The starting design is a 63-residue minibinder that lays a four-stranded sheet against the strands of its target, a C1q domain-containing protein from Amniota.

Target sequence: VAFYAGLKNPHEGYEVLKFDDVVPNLGNNYDATSKFTCNIPGTYFFTYHVLMRGGDGTSMWADLCKNGQVRASAIAQDADQNYDYASNSVILHLDAGDEVFIKLDGGKAHGGNSNKYSTFSGFIIYSD

Starting design: DLEEILQEVIDQYQKNGFILLKTESLGDEYFAVFEYEDYLLVIELYQLGKGPEKFKVTVAPKQ

The binder's F31, V33, L40, V42, T58 and A60 cover a largely hydrophobic patch formed by the target's F45, I91, F123, I125 and Y126. Beside it, the binder's E29 and E44 form hydrogen bonds to a more polar stretch, the target's T47, H49, T119 and S121. All structures and outcomes here are computed, and none was measured in the laboratory. Each mutant is built on the running best and compared with it, and changes always name binder residues.

The first mutant combines F31M and A60V. F31 rests on the target's F45, T47 and F123, and A60 on its I91. The pair is predicted to diminish binding sharply, and no reliable pose emerges. Losing a flat ring between two target phenylalanines is a plausible cause, although the branched valine could also be responsible.

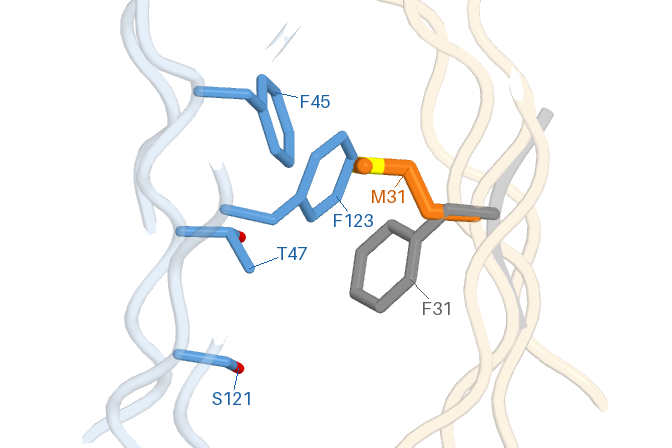
F31M laid onto the earlier pose, with the old side chain gray, the new one orange, and target residues F45, T47, S121 and F123 blue. Dashes in these pictures mark polar contacts in a single prediction; a bond that most other predictions lack is treated as absent in the text.

L40I alters a leucine lying against the target's I91 and Y126, while Q63T alters a terminal residue that only grazes the target. This mutant ranks lower. T63 gains a hydrogen bond to target T43, but I40 no longer reaches I91, perhaps because branching near the backbone suits this spot less well.

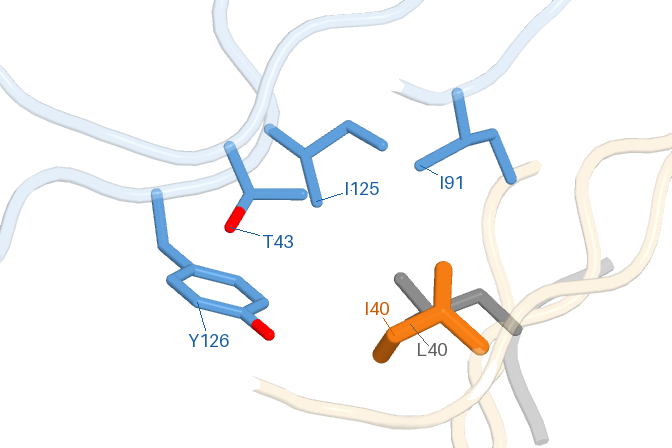
L40I with target residues T43, I91, I125 and Y126.

Next come K22R and E29H. K22 lies across the target's F123 and I125 and bonds to its I124 backbone; E29 touches target Y4 and bonds to T119 and S121. The predicted effect is neutral. Arginine reproduces the lysine's contacts, and histidine bonds to Y4 instead, which suggests that the glutamate's particular hydrogen bonds are replaceable.

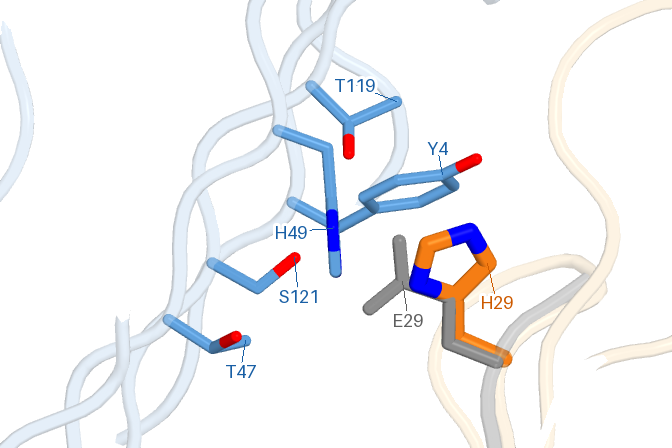
E29H with target residues Y4, T47, H49, T119 and S121.

L40Q and L48K replace two leucines, the first on the target's I91 and Y126, the second on its H49, Y85 and T119. Together they are expected to hurt badly. The model cannot place the binder with confidence, possibly because polar groups now occupy surfaces that hydrocarbon had covered.

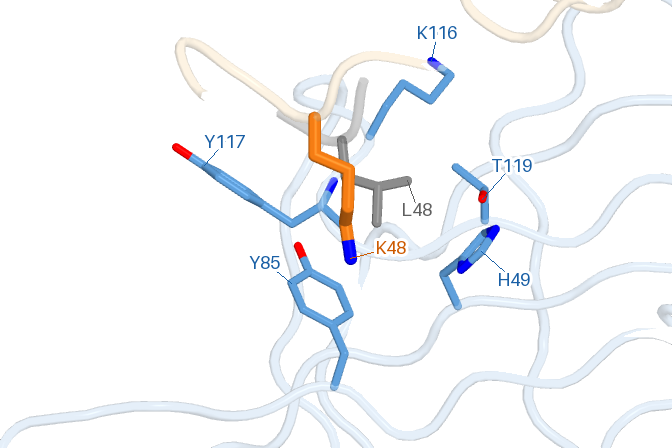
L48K laid onto the earlier pose, near target H49, Y85 and T119.

L40M revisits the leucine on target I91 and Y126, and G49Y replaces a loop glycine whose backbone bonds to that of target K116. The predicted effect is negative. M40 keeps both partners and adds the target's T43 and I125, while Y49 trades the backbone bond for contact with target Y117. Touching more residues evidently need not mean a better fit, though neither change is tested alone.

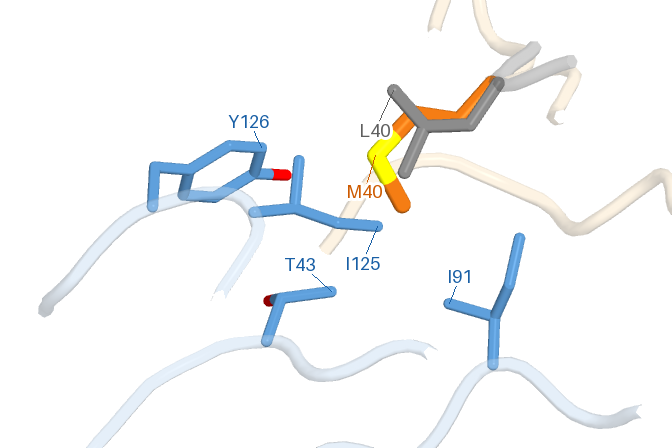
L40M with target residues T43, I91, I125 and Y126.

In the following mutant, L26V shortens a side chain spanning the target's A2, Y4 and P24, and Y46L removes a ring lying on its H49. It ranks far lower. V26 retains only Y4, while L46 still meets H49. These modest differences hardly explain so large a drop, though leucine may be a poor substitute for a ring against histidine.

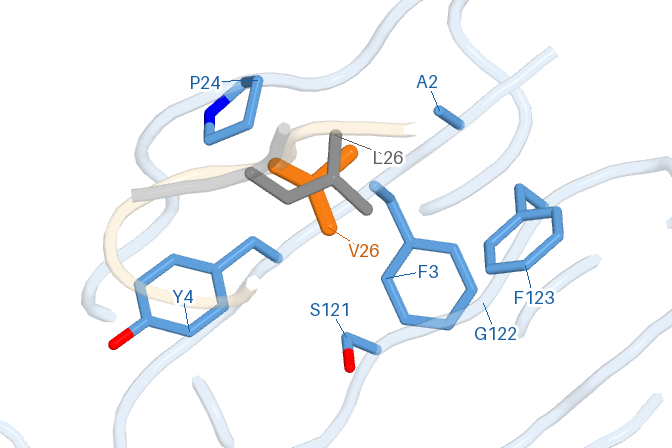
L26V with target residues including A2, Y4 and P24.

D28V changes a loop residue that brushes target Y4, and F31V changes the phenylalanine on the target's F45, T47 and F123. The expected harm is severe, with no dependable pose. Both replacements of F31 now belong to mutants that lose their placement, which points to a need for the ring without isolating it.

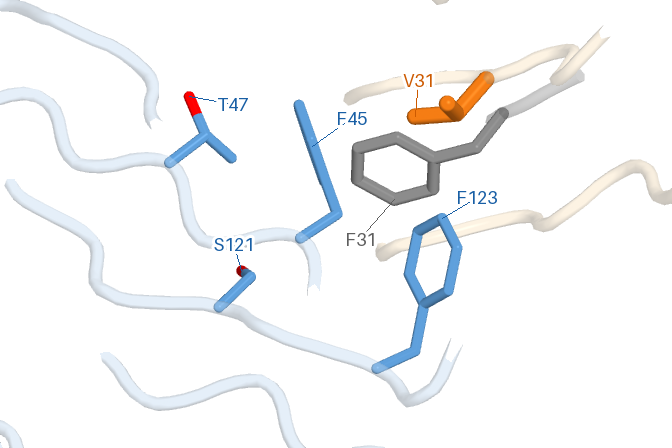
F31V with target residues F45, T47, S121 and F123.

L48N and G49N act on one loop, where the leucine touches the target's H49, Y85 and T119 and the glycine bonds to its K116 backbone. Predicted binding is about unchanged. N48 keeps only Y85, but N49 forms a hydrogen bond to that tyrosine and leans on target Y117. The loop seems able to exchange some packing for polar contact.

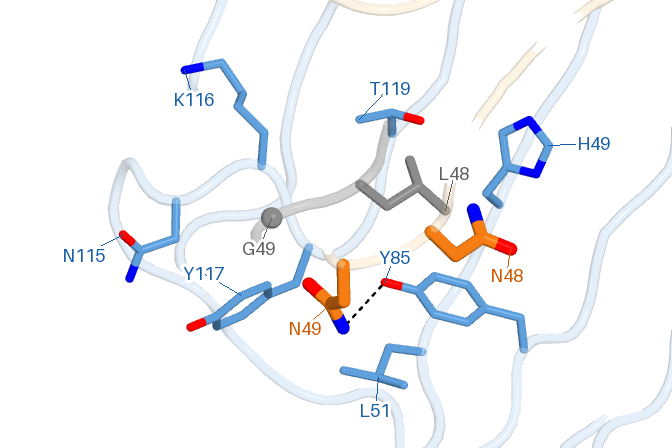
L48N and G49N with target residues including H49, Y85, K116 and Y117.

E24Q removes a charge from a residue on target F123, and K54Q removes one from a residue that scarcely reaches target Y85. The mutant ranks level with the running best. Q24 stays on F123 and Q54 has no lasting contact, so neither charge appears important.

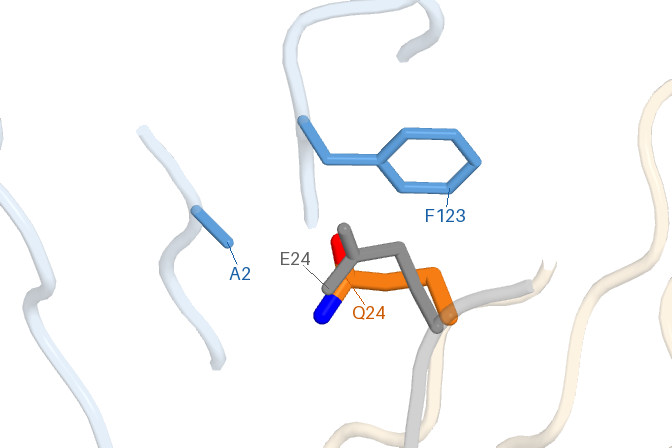
E24Q with target residues A2 and F123.

Two charges are reversed in E24K and K50E, the first on target F123 and the second in glancing contact with target Y117. This is expected neither to help nor to hurt. K24 still lies on the ring, and E50 holds no steady contact. The target's F123 probably meets the hydrocarbon stem at position 24, whatever charge is at the tip.

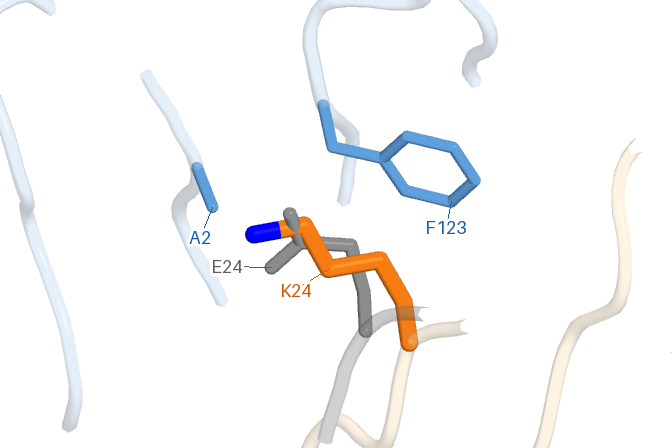
E24K with target residues A2 and F123.

K56R alters a lysine loosely adjoining the target's S87, N88 and S89, and A60F enlarges the alanine on its I91. The ranking hardly moves. R56 bonds to the target's H49 and S89, and F60 spreads over its F45, S89, V90 and I91. These gains may be offset elsewhere, since the binder's K22, L40 and E44 lose packing against the target's I125, Y126 and T47, respectively.

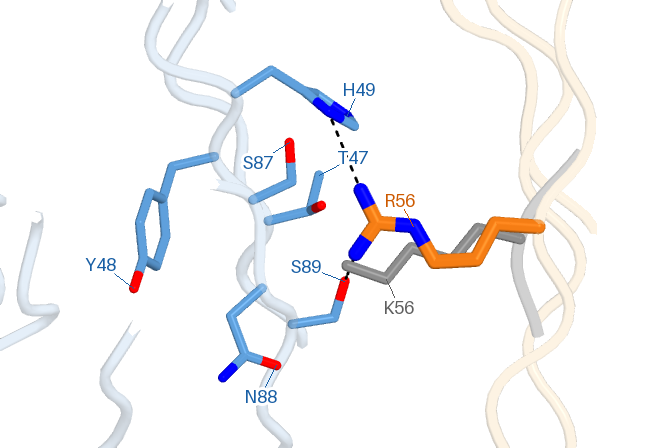
K56R with target residues including H49, S87, N88 and S89.

E24K returns, again at the position on target F123, now with E29D, which shortens the glutamate that touches target Y4 and bonds to T119 and S121. No real change in binding is predicted. K24 keeps F123, and D29 keeps Y4 but forms neither hydrogen bond, further evidence that those bonds contribute little.

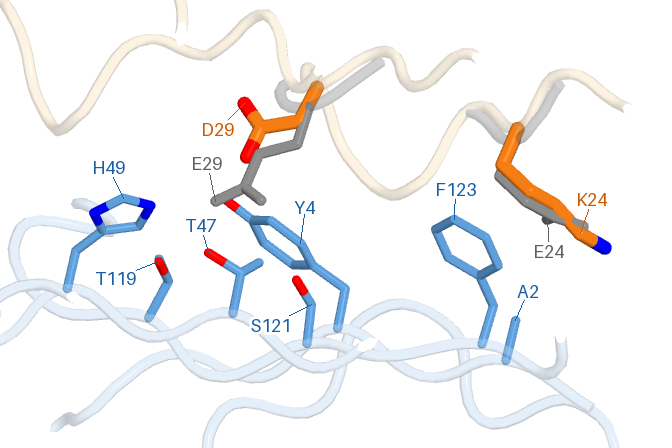
E29D and E24K with target residues including Y4, T119, S121 and F123.

E44Q neutralizes the glutamate bonded to the target's T47 and H49, while A60K replaces the alanine on its I91. The predicted effect is strongly negative, and the pose becomes uncertain. A charge beside hydrophobic I91 could be costly, as could altered bonding at position 44; this mutant cannot separate the two.

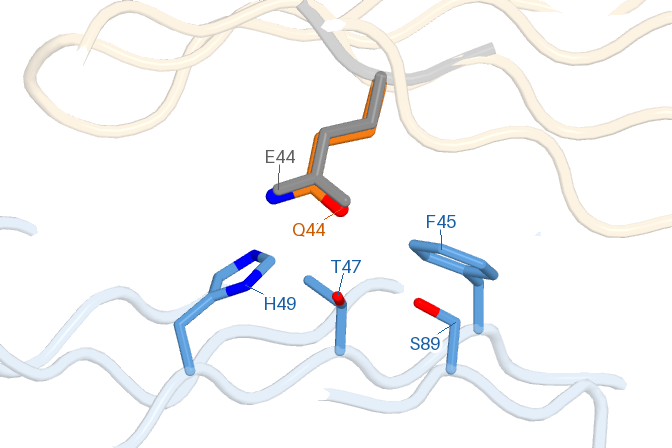
E44Q laid onto the earlier pose, with target F45, T47, H49 and S89.

E29N changes the partner of the target's Y4, T119 and S121 once more, and V33W changes a valine seated on its F123 and I125. This mutant falls far down the ranking and yields no trustworthy pose. Because position 29 has accepted histidine and aspartate, the likelier cause is a tryptophan too bulky for the valine's space.

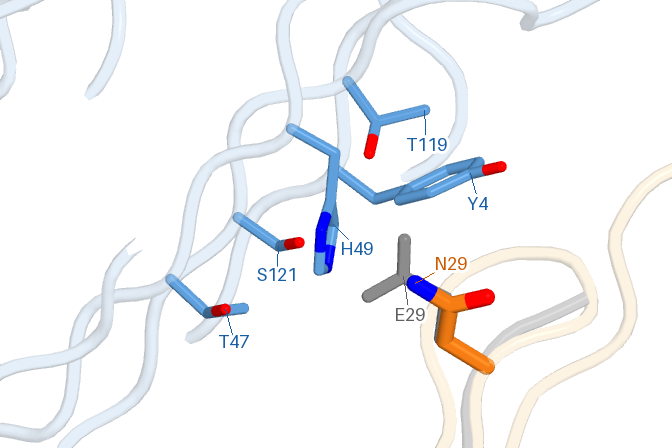
E29N laid onto the earlier pose, near target Y4, T119 and S121.

E24M replaces the glutamate on target F123, and K54R the lysine at the fringe of target Y85. The pair is predicted to boost binding, and both changes enter the running best. M24 stays on F123, while R54 has no persistent contact. A nonpolar methionine may suit the ring better than glutamate, glutamine or lysine, though its share is not isolated. Elsewhere, the binder's K22, E29 and E44 gain hydrogen bonds to the target's I125 backbone, H49 and S89, respectively. Binder E29 leaves target Y4, and L26 leaves target A2 and P24.

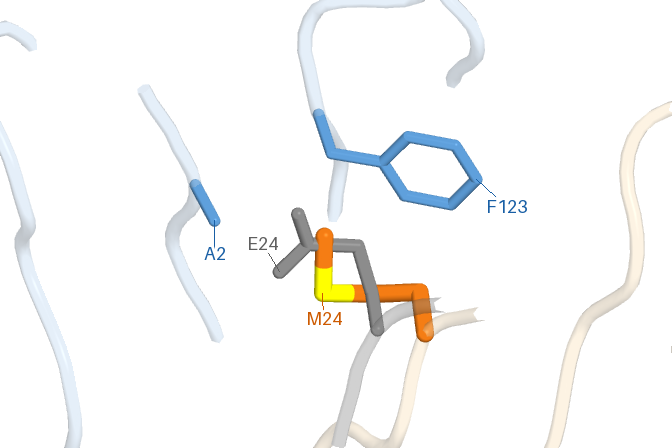
E24M with target residues A2 and F123.

On this background, L26D changes the leucine still touching target Y4, and E44P the glutamate bonded to the target's T47, H49 and S89. They are expected to hurt greatly. D26 shifts to target S121, P44 loses steady contact, and the binder's Y46 and L48 leave target H49. Proline offers no side-chain hydrogen bonds and tends to distort strands, so it may well unsettle this region.

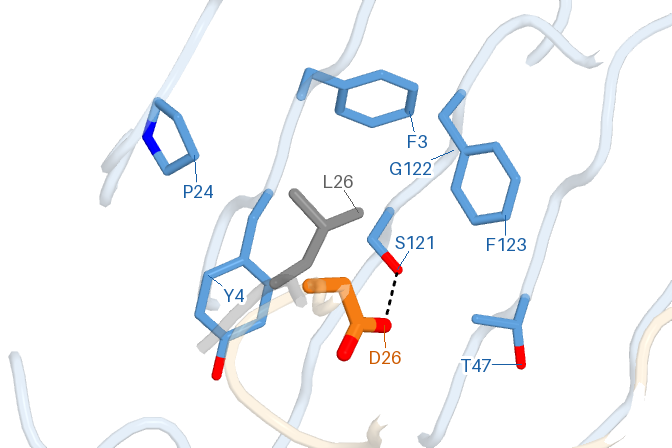
L26D with target residues including Y4, P24 and S121.

G27M adds a side chain to a loop glycine that skims target Y4, and E44Q again alters the partner of the target's T47, H49 and S89. The mutant ranks higher and becomes the running best, carrying both changes forward. M27 packs against the target's Y4 and V23, as binder L26 gives up Y4. Q44 keeps the bonds to T47 and S89 but not H49. The added nonpolar cover may explain the gain, though the credit cannot be divided. Since glutamine is acceptable here, A60K becomes the stronger suspect in the earlier pairing, albeit on a different background.

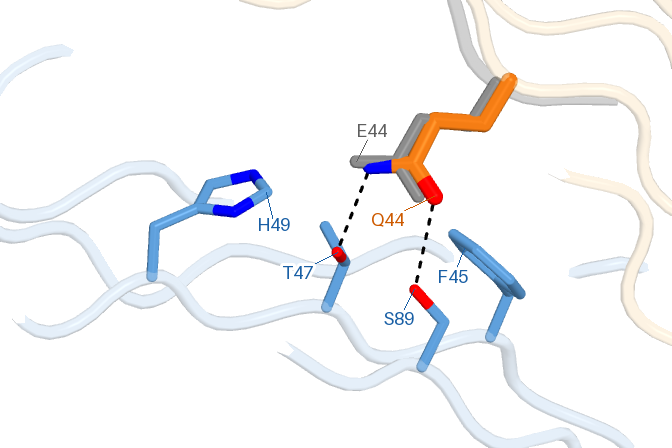
E44Q with target residues F45, T47, H49 and S89.

V33I and V42R enlarge two valines, one on the target's F123 and I125, the other on its F45 and I91. Predicted binding is greatly diminished, and no convincing pose is found. Arginine would bring a large charged group into the hydrophobic patch, a likely penalty, but the isoleucine may contribute too.

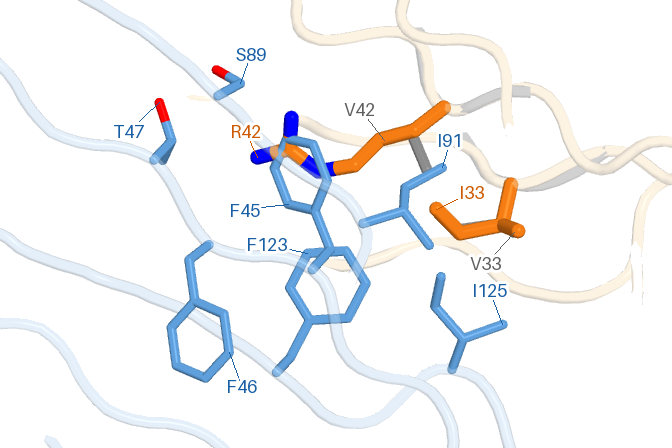
V42R and V33I laid onto the earlier pose, near target F45, I91, F123 and I125.

V33I, at the same site on target F123 and I125, is also paired with A60L, at the alanine on target I91. This mutant ranks much lower. Both new residues keep their partners, yet the binder's L21 and L40 lose target Y126, and K22 loses its bond to the I125 backbone. Extra bulk may push this edge away. Position 60 once accommodated phenylalanine, whereas every mutant enlarging V33 has fared poorly, so suspicion leans toward position 33.

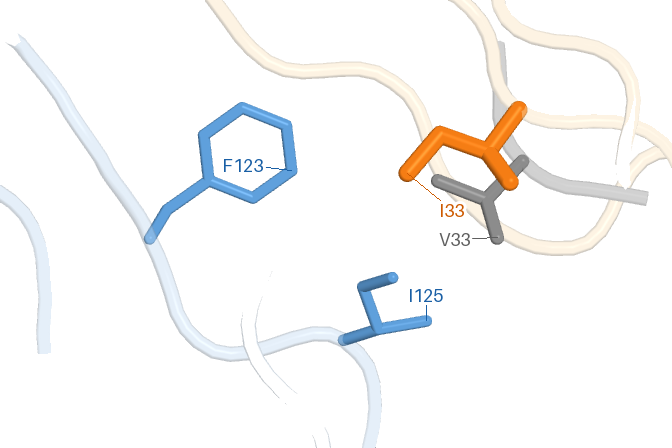
V33I with target residues F123 and I125.

The best design overall carries E24M, G27M, E44Q and K54R. It ranks higher than the starting design, and its interface is predicted with confidence.

Final design: DLEEILQEVIDQYQKNGFILLKTMSLMDEYFAVFEYEDYLLVIQLYQLGKGPERFKVTVAPKQ

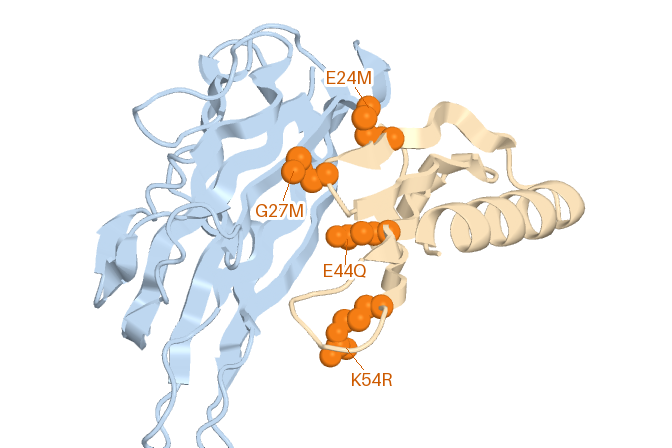
The final complex, with the target pale blue, the binder pale orange, and side chains that differ from the start shown as orange spheres.

Although paired changes leave individual assignments tentative, the predictions favor a closely fitted nonpolar surface over the target's F45, I91, F123, I125 and Y126. On the binder, this means an aromatic ring at 31, valines at 33 and 42, and leucine at 40. Alanine is the safest choice at 60, where phenylalanine is tolerated but mutants with valine, leucine or lysine rank far lower. Methionines at 24 and 27 appear to extend the cover to the target's F123, Y4 and V23, and a long basic residue at 22 can lie on F123 while bonding to the target backbone.

On the polar side, the predictions favor glutamine or glutamate at binder position 44, facing the target's T47 and S89, and retaining tyrosine at 46 against its H49. Binder positions 29, 50 and 54 seem more permissive. The changes to avoid are charges within the hydrophobic patch, added bulk at 33, loss of the ring at 31, and proline in the strand at 44.